The antibody covered a mostly polar patch on an orphan protein from Shewanella. Loops formed much of this surface, with helices and a strand alongside, and its charged side chains lay among a few hydrophobic ones.

Target sequence: MIGTQQASTCFYLPTPPELTEKWSHLDVDATQALIELNGNHWRKVLTIMAKIVVKEQDWRQYRDRHLLKQGESIAIGANNLCREAQLHIICGKKSADDLNLDSAEFVPLDMQGTSLLKHPNKDIYLCPYLDYRQFPNIQINLLRQALGLAPLN

Starting antibody Fv: VH: QVQLVQSGAEVKKPGASVKVSCKGSGYKFKFRNIHWVRQAPGQRLEWIGEIRPNNGKAKYNQKFKGRVTLTVDISASTAYMELSSLRSEDTAVYYCARPDSPLEPSEALEIWGQGTLVTVSS VL: DVVMTQSPLSLPVTPGEPASISCRSSQSLLYSNGKNDLNWYLQKPGQSPQLLIYGASNRASGVPDRFSGSGSGTDFTLKISRVEAEDVGVYYCMQSVQLPYTFGQGTKVEIK

Predicted starting complex, target first:
């Protein structure tokens, strides 16, 4: 688990980043340090996370200053949903398989695509892995709309 | 239509082992955990463990540490519980049970097998 | 282990009258999002347990509305608004917050 267990939003990813022994999600530059250690892959992961949840337009400020501090956590290779969270964002097929989720029980957000699925009764979303080839901005904004958020420009 | 059907009653001597089967039907077997619960005569229900059919990984009540093994055969839609080094206090009805959905973290056991009586006597 | 304590352990009832069963846990079952992982089961004579209530207050599919659950944290209640003859059996509460999952002692409901 990266972030706080009490976070209302949990992202589910298959593999962890490299972290130093002294790294803390509460550090002022936590996401910048994580990006520096892990490179472009984790830059994209954290950027897409920020774009999904930010309530304002400035996702860069959110990623750099607020992400993972209070509102969001990352569960790595999880086999069960985080019991403290209310919103669950399942990133990629591996994460969904690890949670033993049956995509047939979920409904598409968009009739033209099946990459974004929502559980009909719960705030559980099956999403592509957090990479722009699989999760472009148009799909990020579709998810934002489902979460009651304005699209990013 | 969703059912868990267990193997028949067994009589064993102390020190032996027993293997109880639990066949699931009417649902996609790999997408629901199987739990095992027992009830000795006149006693409360006691949780033994659970197994995730998708990957075969199990979790156990430490009370049974080293004596219980949970397995699955996906192709047969069947879960197994093997209890070894049997003692007279292991005499109980053994149930398999399945939760409603993996999406609900409550682990409420909605579907139960009919139970398998295991009697351990010398 | 989380200890689950039920009261009463024996509850003789007259059909048509209400019944109430208490369940107390040694630890809080409450999550920060307001969920409680407490479940109620009925085991009728000679039968497997059947789920009545999950998440403290949600009725399972097919359970009559005379059954209701309430409570939060460490204290929970199952109520039957009008007991019917078919409601006899042993009622169990179960916590599923931490391993091992644990059950109460049971409350035997029987007709006077």
């Amino acid at each position: 688990m990266i972030g706080t267990q009490q976070a209302s939003t949990c992202f589910y990813l298959p593999t962890p980043p490299e972290l130093t022994e002294k790294w803390s999600h509460l550090d002022v530059d936590a996401t910048q340090a994580l990006i520096e250690l892990n490179g472009n892959h984790w830059r994209k992961v954290l950027t897409i996370m920020a774009k999904i949840v930010v309530k304002e337009q400035d996702w860069r400020q959110y990623r750099d200053r607020h992400l993972l501090k209070q509102g969001e956590s990352i569960a790595i290779g999880a086999n069960n949903l985080c019991r403290e969270a209310q919103l669950h964002i399942i990133c990629g097929k591996k994460s969904a398989d690890d949670l033993n989720l049956d995509s047939a029980e979920f409904v598409p957000l968009d009739m033209q695509g099946t990459s974004l699925l929502k559980h009909p009764n719960k705030d559980i979303y099956l999403c592509p892995y957090l990479d722009y080839r699989q999760f472009p901005n148009i799909q990020i904004n579709l998810l934002r709309q489902a979460l009651g958020l304005a699209p990013l420009n | 239509q969703v059912q868990l059907v267990q193997s028949g009653a067994e009589v064993k001597k102390p020190g032996a082992s027993v293997k109880v089967s639990c066949k699931g039907s009417g649902y996609k077997f790999k997408f629901r955990n199987i739990h095992w619960v027992r009830q000795a005569p006149g006693q409360r229900l006691e949780w033994i463990g659970e197994i995730r059919p998708n990957n075969g990984k199990a979790k156990y009540n430490q009370k049974f540490k080293g004596r219980v093994t949970l397995t699955v055969d996906i192709s047969a839609s069947t879960a197994y519980m093997e209890l070894s080094s049997l003692r007279s206090e292991d005499t109980a009805v053994y149930y398999c049970a399945r939760p409603d959905s993996p999406l609900e973290p409550s682990e409420a056991l909605e579907i139960w097998g009919q139970g398998t009586l295991v009697t351990v006597s010398s | 282990d989380v200890v689950m304590t039920q009261s009463p352990l024996s509850l003789p009832v007259t059909p048509g009258e209400p019944a109430s069963i208490s369940c107390r846990s040694s630890q809080s079952l409450l999550y920060s999002n307001g969920k409680n992982d407490l479940n109620w089961y009925l085991q009728k004579p000679g039968q497997s347990p059947q789920l009545l209530i999950y998440g403290a207050s949600n009725r399972a599919s097919g359970v009559p509305d005379r059954f209701s659950g309430s409570g939060s944290g460490t204290d929970f209640t199952l109520k039957i608004s009008r007991v019917e003859a078919e409601d006899v059996g042993v009622y169990y509460c179960m916590q599923s917050v931490q391993l091992p999952y644990t059950f109460g002692q049971g409350t035997k409901v029987e007709i006077k």

H: and L: mark heavy- and light-chain residues, and target residues have no prefix. Numbering runs sequentially along each chain, without an antibody scheme. Nothing here was made or assayed; all structures and outcomes are predictions.

The first design paired H:F31H with L:N33D. H:F31 lay against N100, L101 and D102, while L:N33 hydrogen-bonded to the backbone of R83 and A85 and touched E84 and Q86. The pair ranked worse than the start. No reliable binding mode emerged, and neither swap could be blamed alone.

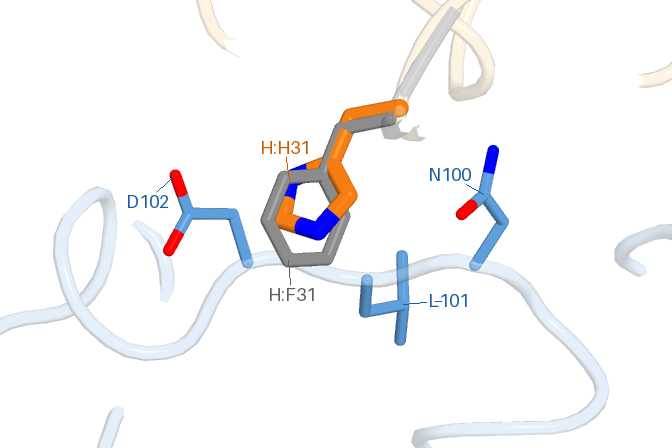
H:F31H beside N100, L101 and D102, with the old side chain in gray, the new one in orange and target residues in blue. Only one of the repeated predictions is pictured each time, with dashes for its possible hydrogen bonds; the text follows the consensus of the predictions, so the two can differ.

H:R52G and H:N54Y altered the second heavy-chain loop, where the arginine hydrogen-bonded to N80 and the backbone of N79, and the asparagine rested on N100. The calculation strongly disfavored this design and could not place it with confidence. Glycine may have given up useful hydrogen bonds, or tyrosine may have been too bulky.

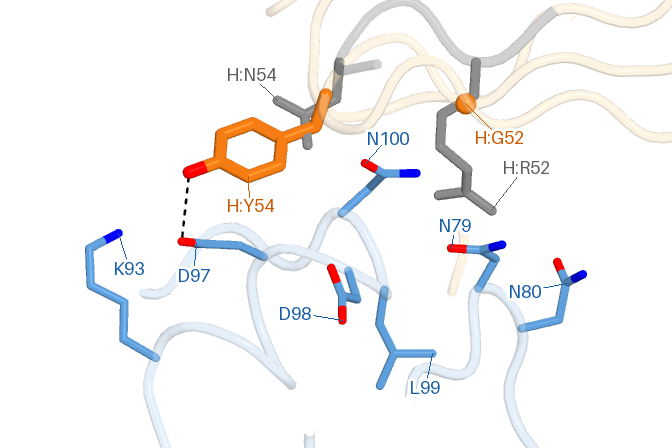
H:R52G and H:N54Y near N79, N80, D97, D98 and N100.

H:L103V shortened a side chain in the third heavy-chain loop that touched L101, F106, H119 and I124. This swap was expected to enhance affinity and was carried forward. Valine sat against L81, L101 and I124, and L:N33 gained a backbone hydrogen bond to Q86. A smaller hydrophobic group probably let the loop settle more comfortably.

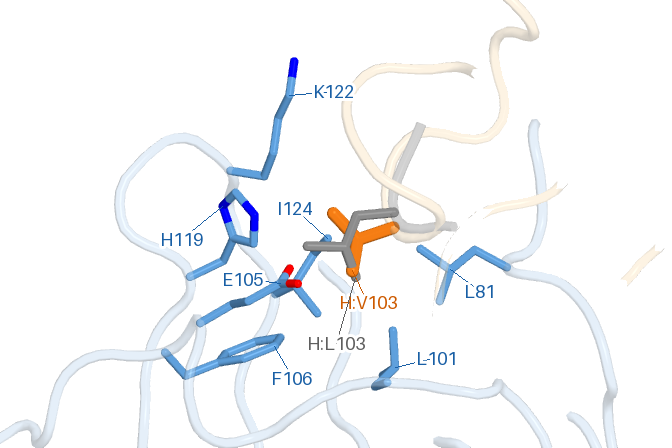
H:L103V among L81, L101, F106, H119 and I124.

H:F31K put a lysine in place of the ring lying on N100, L101 and D102. It ranked far worse than the best design so far. The complex was too uncertain to show new contacts, but a flexible, charged chain was probably a poor substitute for a flat packing surface.

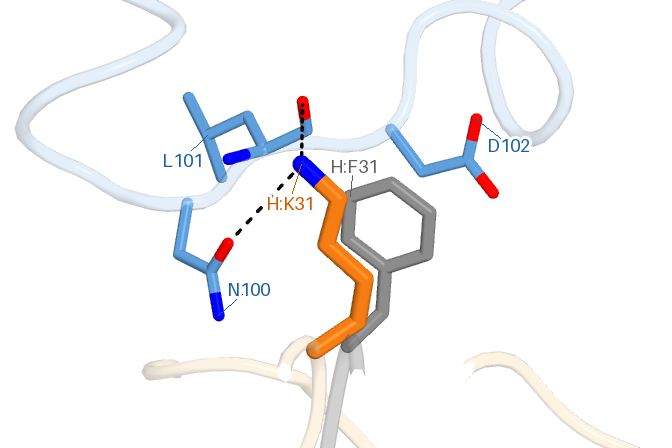
H:F31K beside N100, L101 and D102.

Another design combined H:K28F, H:R32L, H:S106V and L:N33G. H:K28 and H:R32 formed salt bridges with D102 and E105, respectively, H:S106 had no lasting contact, and L:N33 hydrogen-bonded along R83 to Q86. A large reduction in affinity was predicted, with no dependable bound structure. Losing the charge pairs was a plausible cause, though no swap was isolated.

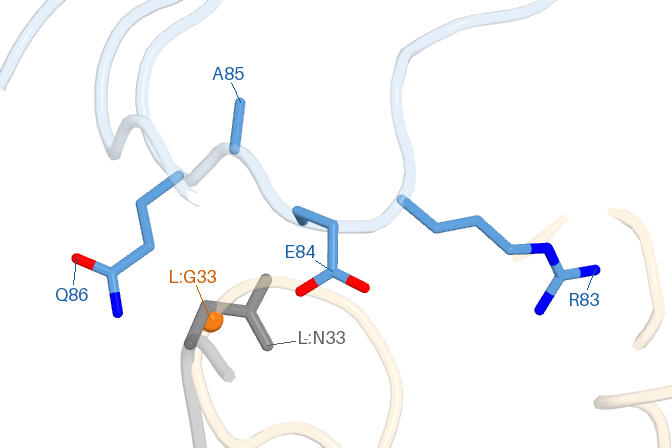
L:N33G overlaid on the earlier complex, near R83, E84, A85 and Q86.

L:Y101D replaced a tyrosine in the third light-chain loop that only grazed R83. The ranking hardly moved, and the swap was not kept. Aspartate found no stable partner, and although some contacts elsewhere rearranged, the tyrosine seemed to contribute little.

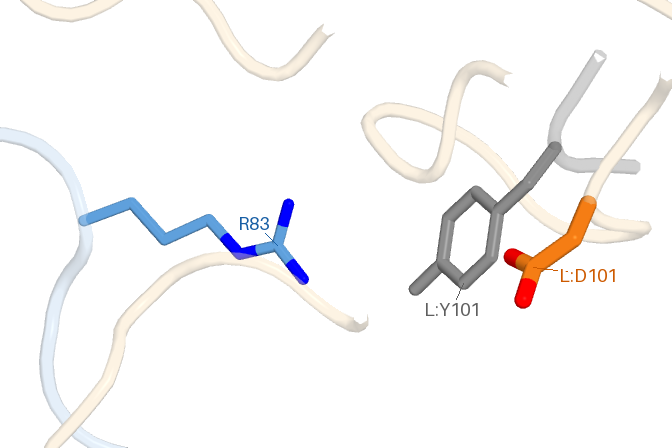
L:Y101D near R83.

H:F31S, H:S101R, H:P105Q and L:S32N came together. H:F31 covered N100 to D102, H:S101 had no regular partner, H:P105 leaned on R83, and L:S32 touched Q6 and hydrogen-bonded to E84. This set was heavily disfavored by the calculation. Its placement was unreliable, and removing the phenylalanine ring was one possible reason among several.

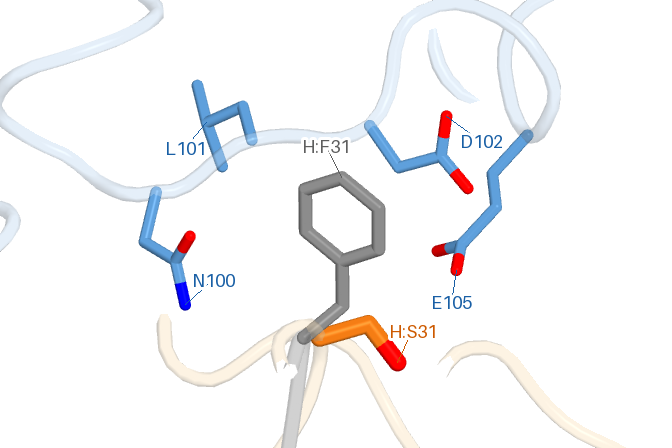
H:F31S overlaid on the earlier complex, near N100, L101, D102 and E105.

The next design carried H:N54K, H:P105L, L:Y31D and L:N33D. H:N54 hydrogen-bonded to N100, and H:P105 touched R83. L:Y31 lay across R83 and E84, hydrogen-bonding to the former, while L:N33 held the stretch from R83 to Q86. The combination ranked much worse and gave no trustworthy complex. The new acids near E84 might have been repelled, but the swaps' effects could not be separated.

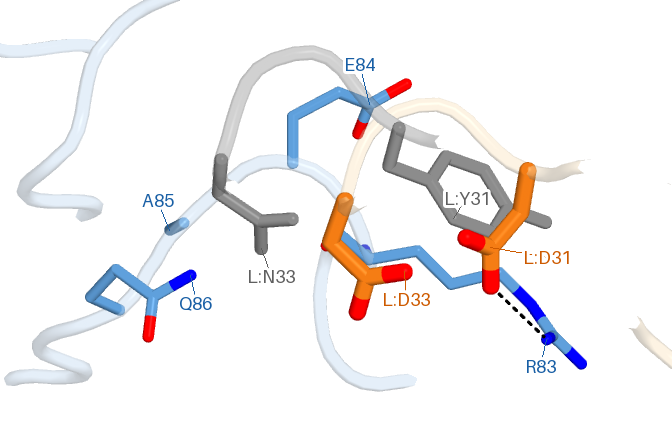
L:Y31D and L:N33D near R83, E84, A85 and Q86.

H:F31N alone exchanged the ring on N100, L101 and D102 for a small amide. It was expected to reduce affinity sharply. Once more the binding mode was unresolved. Together with the lysine result, this suggested that the position needed a broad, nonpolar face despite its partly polar neighbors.

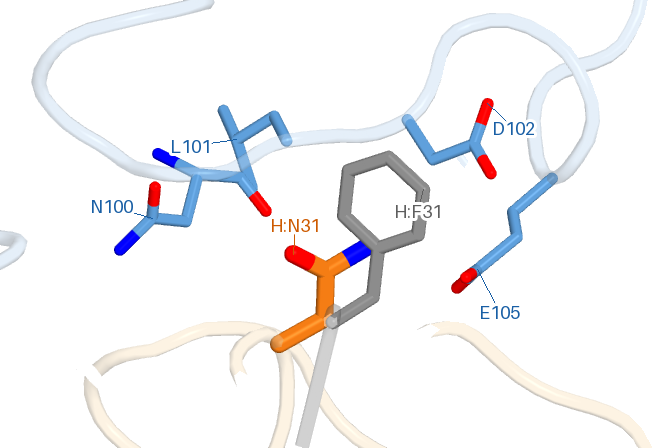
H:F31N beside N100, L101, D102 and E105.

L:N33D then appeared by itself, placing a charge where asparagine had hydrogen-bonded along R83 to Q86. The calculation favored it, and it joined H:L103V in the best design so far. Aspartate lay against R83 and formed a salt bridge with it, a likely source of the gain. The antibody also shifted: H:N33 and H:R52 gained hydrogen bonds to N100, while H:K30 and H:N54 lost contacts there. In hindsight, the accompanying swaps were the likelier trouble in earlier designs containing L:N33D.

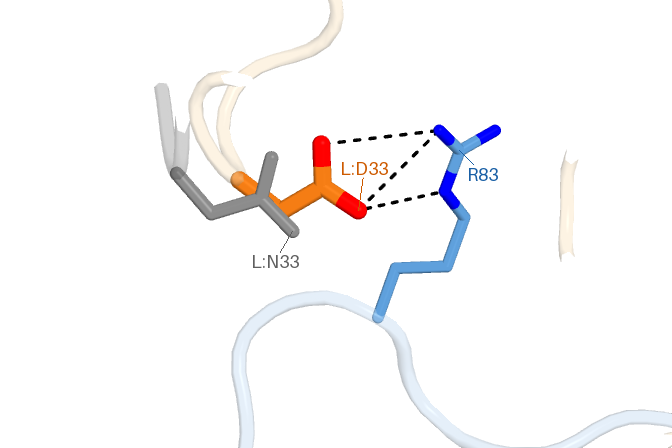
L:N33D beside R83, with the earlier antibody overlaid on the new complex.

H:D100L and H:E104D changed the third heavy-chain loop. H:D100 had no persistent contact, whereas H:E104 formed a salt bridge with K122. The pair ranked better, and both swaps were carried forward. Neither new residue touched the target steadily, the salt bridge disappeared, and H:V103 lost contact with L81, so the contacts did not explain the improvement.

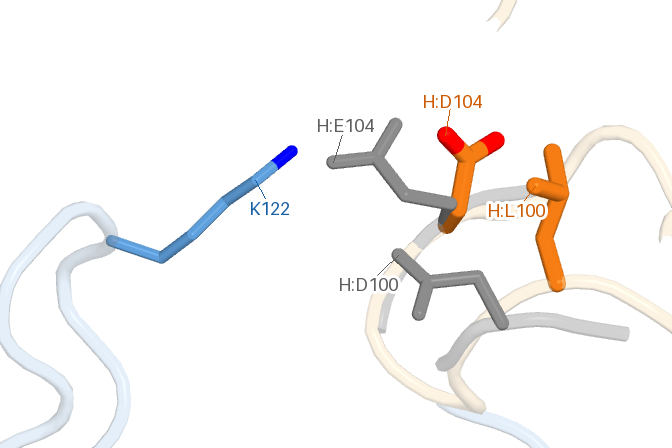
H:D100L and H:E104D, shown with K122.

H:D104E, which restored the glutamate, was combined with H:P105L, L:L30V and L:Y31Q. H:D104 and L:L30 had no stable partners, while H:P105 and L:Y31 both rested on R83. Predicted affinity rose, making this the best design so far. H:E104 regained its bridge to K122, which H:V103 now touched too. H:L105 reached L81 as well as R83, hydrogen-bonding to the latter through its backbone. L:Q31 stayed against R83, and L:V30 made no regular contact. The added packing and the restored charge pair may both have helped.

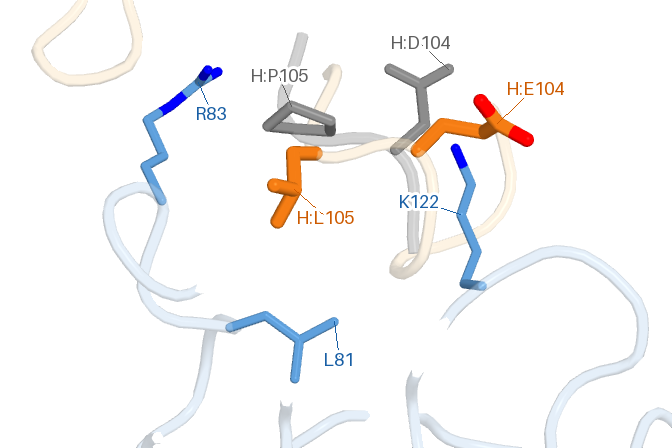
H:P105L and H:D104E with L81, R83 and K122.

H:V103M lengthened the side chain nestled against H119, K122 and I124. This design ranked far worse. Methionine kept those neighbors and added L101 and F106, but the bridge from H:E104 to K122 was lost. Leucine had also reached F106 and ranked below valine, so extra bulk here probably strained the fit, even as it touched more of the target.

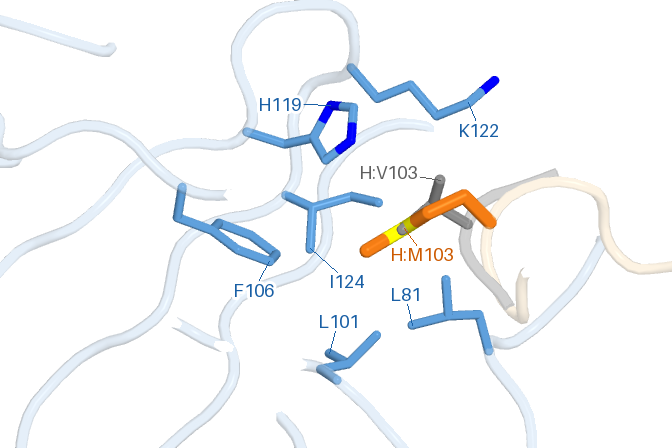
H:V103M among L81, L101, F106, H119, K122 and I124.

L:Q31H put a ring where glutamine leaned on R83. Expected affinity was essentially unchanged, so glutamine stayed. Histidine touched R83 as well, while L:S32 lost its packing against E84. Either side chain seemed adequate beside the arginine.

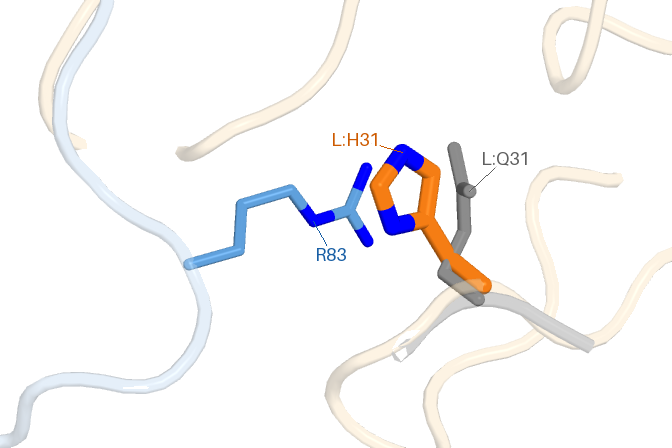
L:Q31H beside R83.

The best design overall carried H:D100L, H:L103V, H:P105L, L:L30V, L:Y31Q and L:N33D. It ranked far better than the start, and its interface was predicted with confidence.

Final sequence: VH: QVQLVQSGAEVKKPGASVKVSCKGSGYKFKFRNIHWVRQAPGQRLEWIGEIRPNNGKAKYNQKFKGRVTLTVDISASTAYMELSSLRSEDTAVYYCARPLSPVELSEALEIWGQGTLVTVSS VL: DVVMTQSPLSLPVTPGEPASISCRSSQSLVQSDGKNDLNWYLQKPGQSPQLLIYGASNRASGVPDRFSGSGSGTDFTLKISRVEAEDVGVYYCMQSVQLPYTFGQGTKVEIK

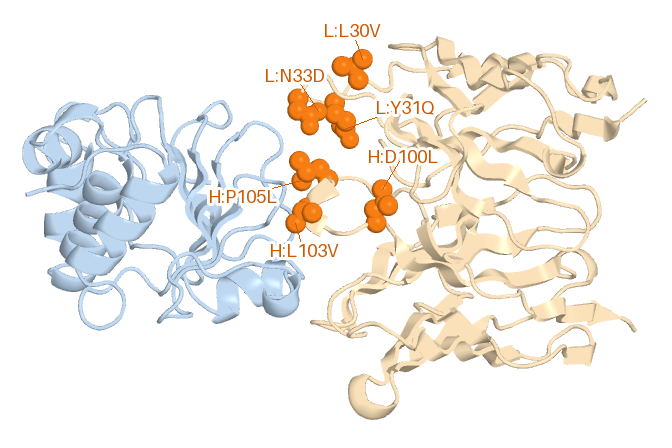
The final complex, with the target in pale blue, the antibody in pale orange and side chains that differ from the start as orange spheres.

Against this target, the predictions favored phenylalanine at H:31, lying over N100 to D102, and a compact valine at H:103, beside H119, K122 and I124. They also favored surrounding R83, with aspartates at L:33 and L:37 pairing with its charge. Leucine at H:105, against L81 and R83, and glutamate at H:104, opposite K122, belonged to the top design, although their individual worth was not established.

That design also kept polar partners across the surface: H:K30 with D97, H:R32 with E105, H:R52 with N79, D98 and N100, and L:S32 with E84. L:31 and L:101 each tolerated a single swap. The calculations argued most clearly against polar or charged replacements at H:31 and longer side chains at H:103. They also disfavored designs that removed H:R32 or H:R52, though that evidence came only from combined swaps.